# Reading an antibody interface on Veg protein, mutant by mutant

The antibody Fv studied here covers a surface of Veg protein built around a helix near the N-terminus, together with neighboring strands and part of the C-terminal tail.

Target sequence: MARNALLDIKRSLDGHIGERILLKANGGRRKTVERSGILEETYPSVFVVKLDDDQLFERVSYSYADILTETVELTVCRENEHIRITFVQQ

Starting Fv: VH: QVQLVESGGGVVQPGRSLRLSCASSGFTVRDYHMHWVRQPPGKGLEWVAFIQGRTGRQYYSDSVKGRFTISRDNSKNTVYLQMNSLRAEDTALYYCAREEWLSGWPIGFAYWGQGTLVTVSS VL: EIVLTQSPSSLSASVQDRVTITCRASQVVGRYLAWFQQKPGKAPKLLIYAISKLQSGVPSRFRGSGSGTDFTLTISSLQPEDFATYYCQQLLSHRGTFGGGTKVDIK

Here is the predicted structure of the unmutated complex.
Amino acid sequence: MARNALLDIKRSLDGHIGERILLKANGGRRKTVERSGILEETYPSVFVVKLDDDQLFERVSYSYADILTETVELTVCRENEHIRITFVQQ
Amino acid sequence: QVQLVESGGGVVQPGRSLRLSCASSGFTVRDYHMHWVRQPPGKGLEWVAFIQGRTGRQYYSDSVKGRFTISRDNSKNTVYLQMNSLRAEDTALYYCAREEWLSGWPIGFAYWGQGTLVTVSS
Amino acid sequence: EIVLTQSPSSLSASVQDRVTITCRASQVVGRYLAWFQQKPGKAPKLLIYAISKLQSGVPSRFRGSGSGTDFTLTISSLQPEDFATYYCQQLLSHRGTFGGGTKVDIK
Repeated sequence: MARNALLDIKRSLDGHIGERILLKANGGRRKTVERSGILEETYPSVFVVKLDDDQLFERVSYSYADILTETVELTVCRENEHIRITFVQQ
Repeated sequence: QVQLVESGGGVVQPGRSLRLSCASSGFTVRDYHMHWVRQPPGKGLEWVAFIQGRTGRQYYSDSVKGRFTISRDNSKNTVYLQMNSLRAEDTALYYCAREEWLSGWPIGFAYWGQGTLVTVSS
Repeated sequence: EIVLTQSPSSLSASVQDRVTITCRASQVVGRYLAWFQQKPGKAPKLLIYAISKLQSGVPSRFRGSGSGTDFTLTISSLQPEDFATYYCQQLLSHRGTFGGGTKVDIK
């Protein structure tokens, strides 16, 4: 993967820290696995999601490469708008 | 219509404090990354501070860190810049600006106020 | 800290001239480069974002180009309303750092 593509994905997520997101595992044998939560933090190689649940602080991390390869689809969920985060080559 | 109106500028002595306001309308301040940018007379633009939309996290240039505080009051749709320990080099026209995003990507500062002048002199 | 160096710092040009302004970043900023126009007594106006995309309402005589660390704003045929100061801005970081500006004067 080009370094710029991962940088672009991180930069997009940086601007959405604190927002509600939906994560979908794509292309597996089990059609989709959905998770939702709050985008809590963006680190150099991974981002962290605080999951929606009744339990104590459950957090999961994903790499930006997971977004780039579409292994995981990330959508930012706002009241009247959903924004799919993906790489756009320019 | 998106509108940003800065206020609170004036003439103050070094070491004093001043609070600037950026009254915003046509959008919800909490949904956007809001910035202060200053311009000394006859000079270029200098980024000062930023408050992140949803989280309210605050970031500062090295030149103002520890002296300035950016904040907001979402119920008044207003962003503030508290400027303490003012110095002559803080003399500038202070703008607030809204960071614009399209489809999850930053565009730039598409909306600016007209600025409020701060003069720090003995 | 990302430093943006614009050149030239000022230039003189006639109406209908081609004007080229450069911006060099101290590190790779990718697509996160914008251009602004500022006239005396006015707030800056966004012209170009993502290196080469024109903001709504900006005339097509303005063109942005470049990649990585080296960027150019070109005005293909300078008009009287284009005499102003131009700034580049990086948006890779939340800091939104500006270049030093390029003043475009008559003659």

At the start, light R31 and light Y32 meet target D8, heavy E99 pairs with target R11, and CDR-H2 reaches past the helix to target I17 and E41. Antibody residues are labeled heavy or light and numbered sequentially along each chain, not by an antibody scheme. All structures and binding effects here come from computation, not measurement. Each mutant is built on and compared with the reference, the best design so far.

## 1. Heavy T55→G

As far as predicted binding goes, heavy T55→G is beneficial. The threonine rested against target I17, which glycine only grazes. Heavy Q52 moves its hydrogen bond from the backbone of target D14 to that of I17, and heavy R30 gains a salt bridge with target E79. Removing the side chain may let CDR-H2 settle differently. This mutant becomes the reference.

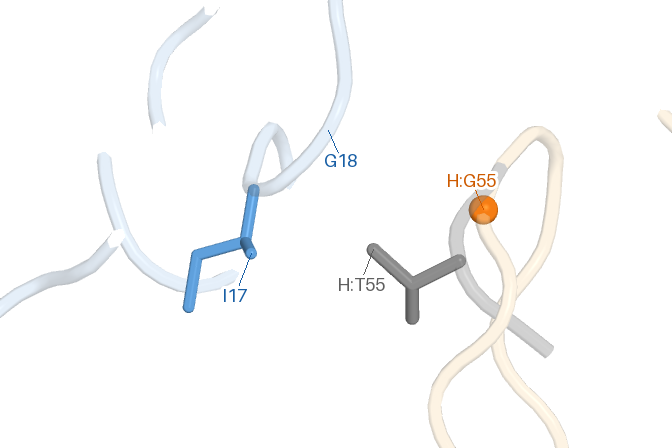
Heavy T55→G beside target I17 and G18, with the old side chain gray, the new residue orange and target residues blue. Only one of the repeated predictions is pictured each time, with dashes for its possible hydrogen bonds; the description keeps to bonds found in a majority of the models.

## 2. Heavy G55→Y / light R31→N

The predicted outcome of heavy G55→Y / light R31→N is a large loss of binding. The mutant cannot be placed reliably, so its contacts are unknown. A ring could crowd target I17, and neutral asparagine cannot keep the arginine's salt bridge with target D8.

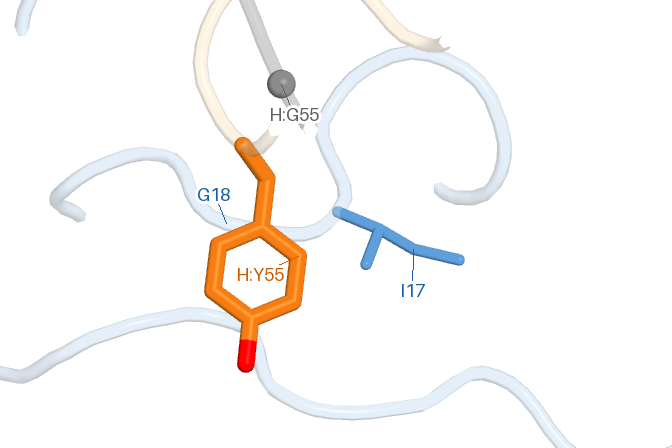
Heavy G55→Y near target I17 and G18.

## 3. Heavy R30→Y / heavy R57→Y / light R31→I

With heavy R30→Y / heavy R57→Y / light R31→I present, the antibody's hold is expected to loosen sharply. These arginines formed salt bridges with target E79, E41 and D8, respectively. No dependable structure emerges, but stripping three positive charges from acidic partners is a plausible cause.

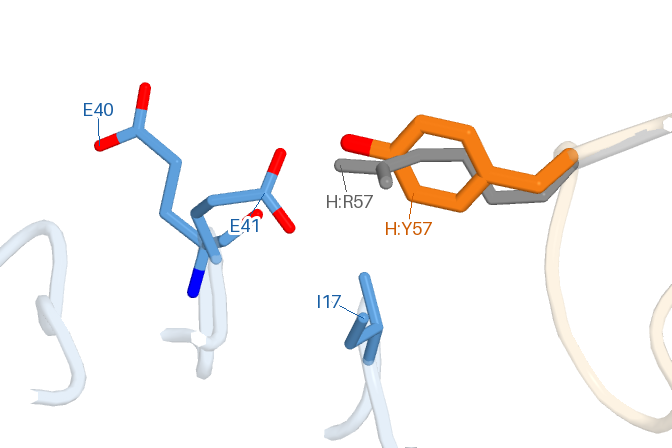
Heavy R57→Y, overlaid on the reference pose, with target I17, E40 and E41.

## 4. Light L92→D / light H94→Y

Mutant light L92→D / light H94→Y is predicted to lower affinity. The leucine lay against target L7, and the histidine hydrogen-bonded to the backbone of target D14. The new arrangement is uncertain, though a carboxylate would probably be a poor neighbor for nonpolar target L7.

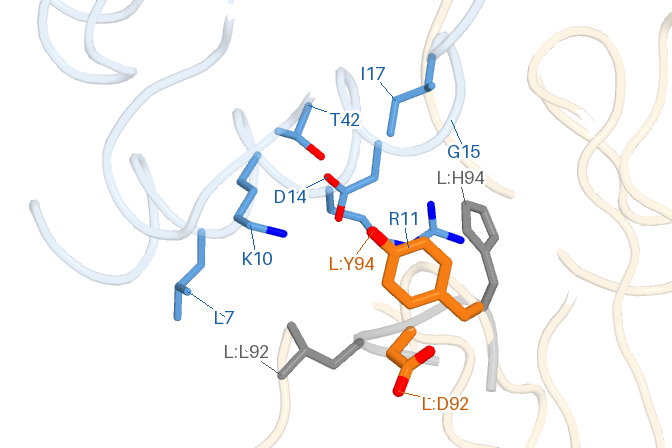
Light L92→D / light H94→Y near target L7, R11 and D14.

## 5. Heavy G55→N

For modelled binding, heavy G55→N is strongly detrimental. Glycine made only glancing contact with target I17, and the mutant has no trustworthy pose. Since glycine also outperforms threonine, this spot may lack room or need a backbone shape that glycine adopts most easily.

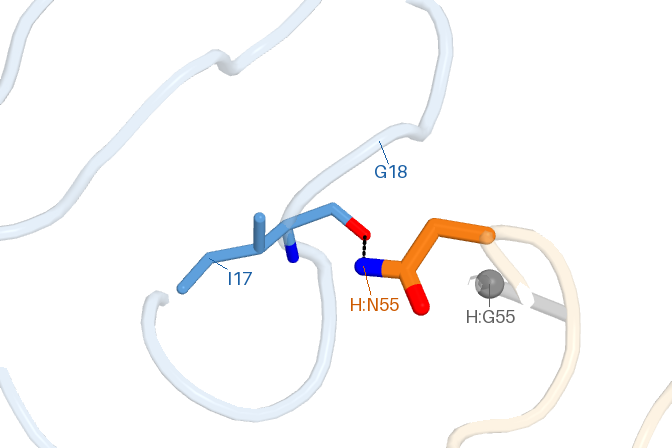
Heavy G55→N beside target I17 and G18.

## 6. Light G30→S / light L92→F

The computed outcome of light G30→S / light L92→F is a gain in binding. Where glycine only brushed target L7, serine adds a hydrogen bond to target D8. Phenylalanine keeps the leucine's contact with target L7 and its backbone hydrogen bond to target R11. Either the new bond or the broader nonpolar surface could be responsible. Both mutations enter the reference.

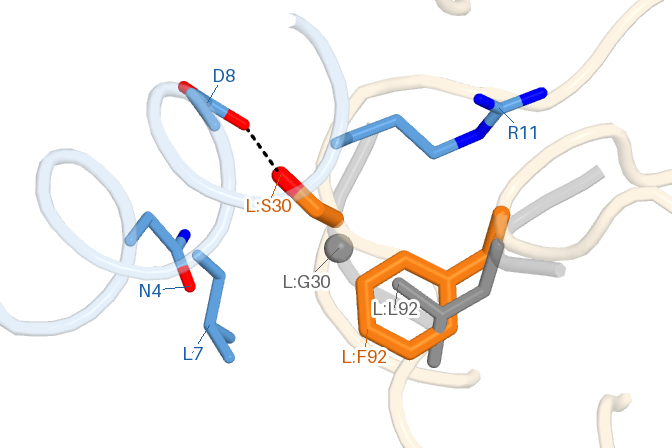
Light G30→S / light L92→F with target N4, L7, D8 and R11.

## 7. Heavy G53→A / light Y32→W

With heavy G53→A / light Y32→W in place, the predicted hold stays about the same. Tryptophan reproduces the tyrosine's hydrogen bond to target D8 and its packing against target D8 and R11. Alanine just reaches target I17, where glycine had no steady contact. Neither mutation is kept.

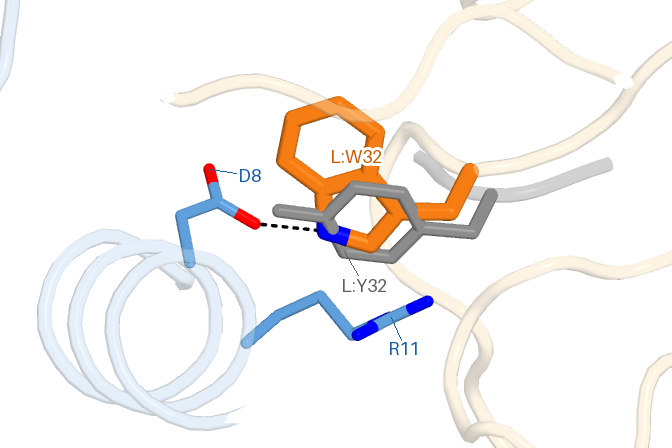
Light Y32→W beside target D8 and R11.

## 8. Light R31→Y / light Y32→W

Mutant light R31→Y / light Y32→W is modelled as affinity-lowering. Tryptophan again preserves the contacts at light position 32, while light Y31 trades a salt bridge with target D8 for packing against target V88 and Q90. Losing the arginine is the likelier cause, although it is not tested alone.

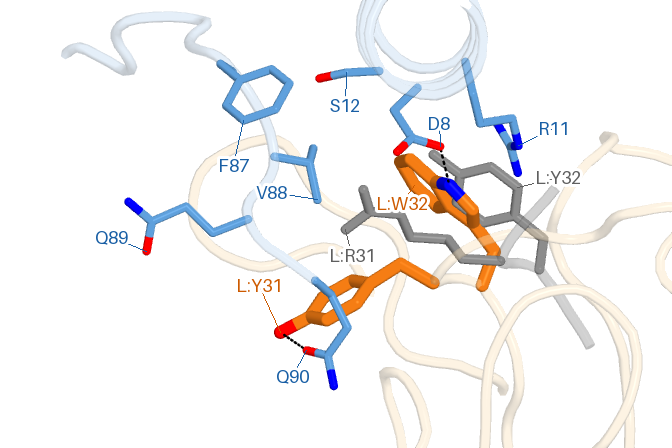
Light R31→Y / light Y32→W with target D8, R11, V88 and Q90.

## 9. Light H94→L

As far as computed binding goes, light H94→L is detrimental. Histidine lay against target D14 and hydrogen-bonded to its backbone. The leucine side chain cannot form that bond, and here it only skims target R11 and D14, apparently too loosely to compensate.

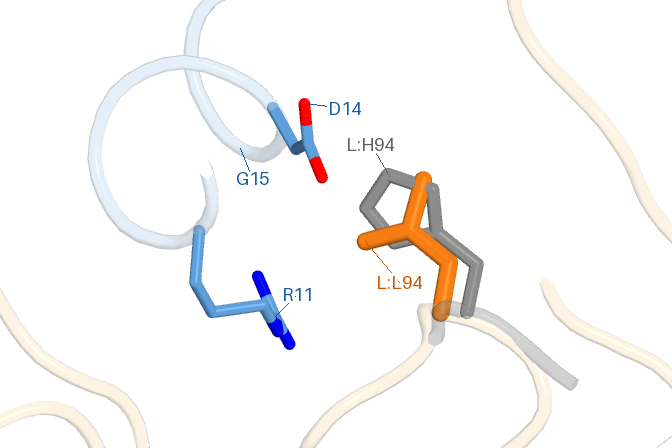
Light H94→L near target R11, D14 and G15.

## 10. Heavy W101→Y / heavy W105→K

The expected outcome of heavy W101→Y / heavy W105→K is a loss of binding. Heavy Y101 keeps contact with target G15, leaves S12 and hydrogen-bonds to R11. Heavy K105 gains a salt bridge with target D8 and a hydrogen bond to the backbone of T86, but gives up the tryptophan's packing across target D8, S12, F87 and V88. A slender charged chain may be a poor substitute for a ring spanning helix and tail.

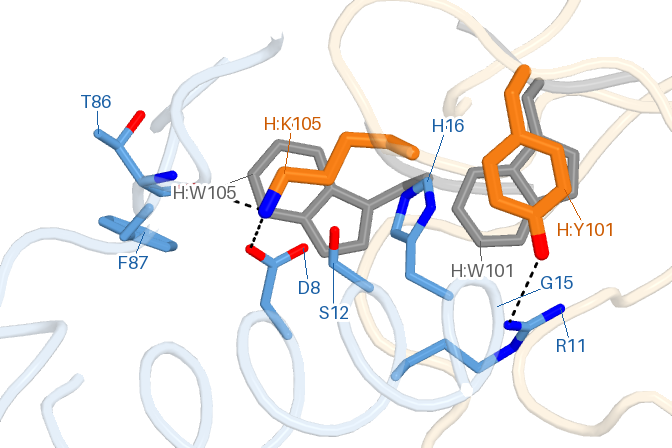
Heavy W101→Y / heavy W105→K with target D8, R11, S12, G15 and T86.

## 11. Light S30→Q

Once light S30→Q is present, the hold is predicted to loosen. Glutamine leans on target L7 instead of hydrogen-bonding to target D8, and the salt bridge from heavy E99 to target R11 also disappears. Serine's short reach seems better matched to the aspartate.

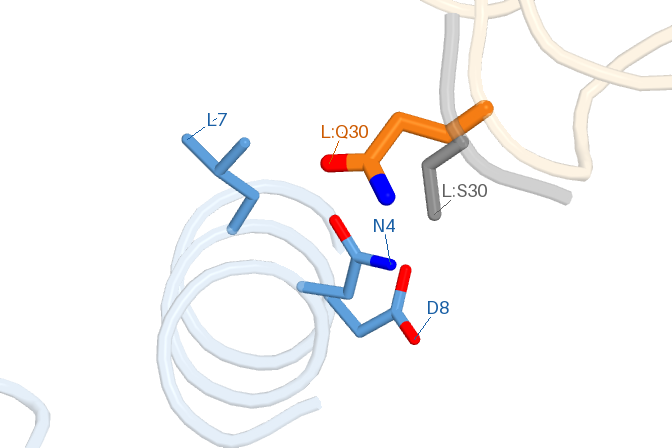
Light S30→Q near target N4, L7 and D8.

## 12. Heavy G104→Y / light L91→G / light S93→P

Mutant heavy G104→Y / light L91→G / light S93→P is computed to lower affinity greatly. Heavy G104 and light L91 used their backbones to hydrogen-bond with target S12 and R11, respectively, while light S93 grazed target R11. The mutant's placement is unresolved. Adding or removing glycine and proline alters backbone freedom, which could distort both CDR3 loops.

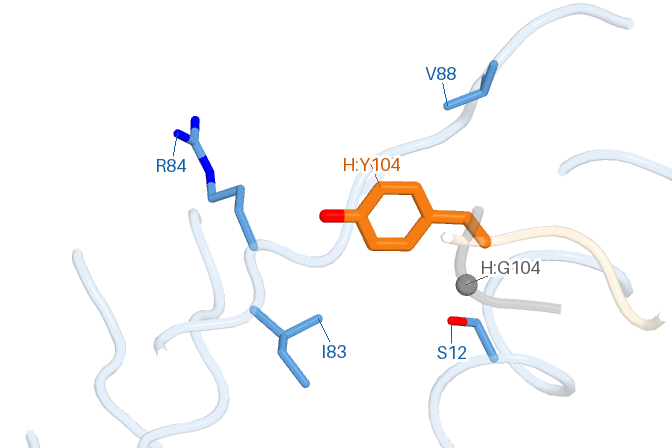
Heavy G104→Y, overlaid on the reference pose, with target S12, I83, R84 and V88.

## 13. Heavy W101→Y / light Y32→W / light H94→L

For predicted binding, heavy W101→Y / light Y32→W / light H94→L is beneficial. Heavy Y101 exchanges packing against target S12 and G15 for a hydrogen bond to target R78, which the backbone of heavy D31 now also engages. Light W32 retains the bond to target D8. Light L94 loses the histidine's hydrogen bond but this time sits against target R11 and D14.

Each mutation appeared earlier without a gain, and the leucine alone was unfavorable, so their effects seem to depend on context. All three enter the reference.

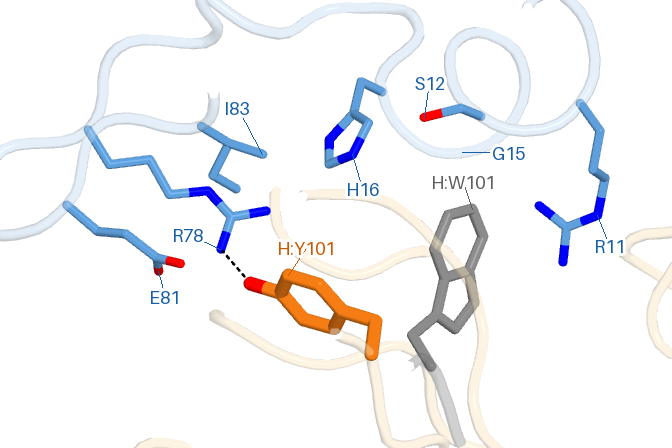
Heavy W101→Y with target S12, G15, H16 and R78.

## 14. Heavy G53→A

The modelled outcome of heavy G53→A is a loss of binding. Neither residue makes much target contact, but heavy H33 loses its hydrogen bond to the backbone of target G15, and heavy W105 loses contact with target V88. The methyl group may shift the fit indirectly, a cost perhaps absent or masked in mutant 7.

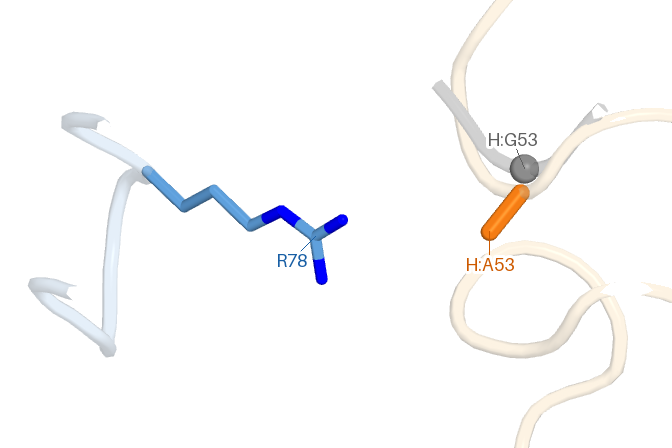
Heavy G53→A near target R78.

## 15. Light L94→F

With light L94→F present, the hold is expected to loosen. Phenylalanine keeps the leucine's contacts with target R11 and D14 and adds target G15, so the contacts do not explain the result.

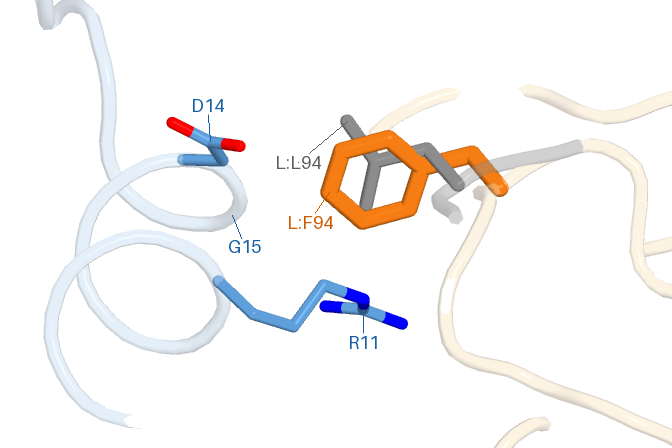
Light L94→F beside target R11, D14 and G15.

## 16. Light R31→G / light F92→L

Mutant light R31→G / light F92→L is predicted to be strongly affinity-lowering. In this reference, light R31 hydrogen-bonds to the backbones of target V88 and Q89 and lies against V88 and Q90. Glycine forfeits all of this, and both heavy-chain hydrogen bonds to target R78 vanish too. Leucine keeps the phenylalanine's contacts, so suspicion falls mainly on losing the arginine.

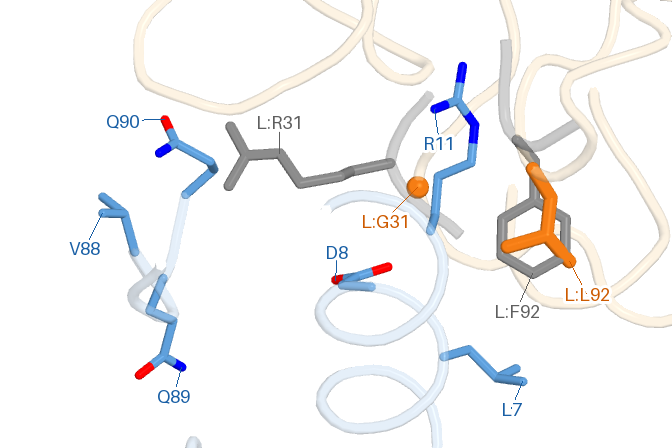
Light R31→G / light F92→L with target L7, R11, V88, Q89 and Q90.

## What Veg wants from a binder

Mutant 13 is the best design, with far better predicted binding than the start and a confidently modelled interface. It carries heavy T55→G / W101→Y and light G30→S / Y32→W / L92→F / H94→L.

Final Fv: VH: QVQLVESGGGVVQPGRSLRLSCASSGFTVRDYHMHWVRQPPGKGLEWVAFIQGRGGRQYYSDSVKGRFTISRDNSKNTVYLQMNSLRAEDTALYYCAREEYLSGWPIGFAYWGQGTLVTVSS VL: EIVLTQSPSSLSASVQDRVTITCRASQVVSRWLAWFQQKPGKAPKLLIYAISKLQSGVPSRFRGSGSGTDFTLTISSLQPEDFATYYCQQLFSLRGTFGGGTKVDIK

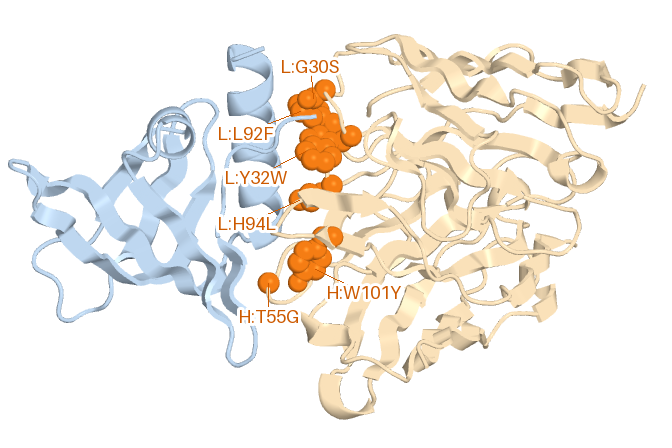
The final complex, with Veg pale blue, the Fv pale orange and side chains that differ from the start as orange spheres.

The predictions favor a binder that surrounds target D8 and R11. The aspartate takes hydrogen bonds from a short donor at light 30 and an aromatic donor at light 32. The arginine meets acidic heavy E99 and the backbone of light 91 and 92. Nonpolar side chains complete the patch: light F92 against target L7, heavy W105 between helix and tail, and light L94, favored only in the company of heavy Y101 and light W32.

Around the edges, the predictions favor arginine at light 31 for the target's tail, arginine at heavy 57 for target E41, and, in the final combination, tyrosine at heavy 101 for target R78.

Single mutations argue against replacing glycine at heavy 53 or 55, and against glutamine at light 30 or phenylalanine at light 94. Combined mutations suggest, less directly, avoiding the loss of interface arginines, a charge at light 92 or heavy 105, and glycine or proline changes in the CDR3 loops.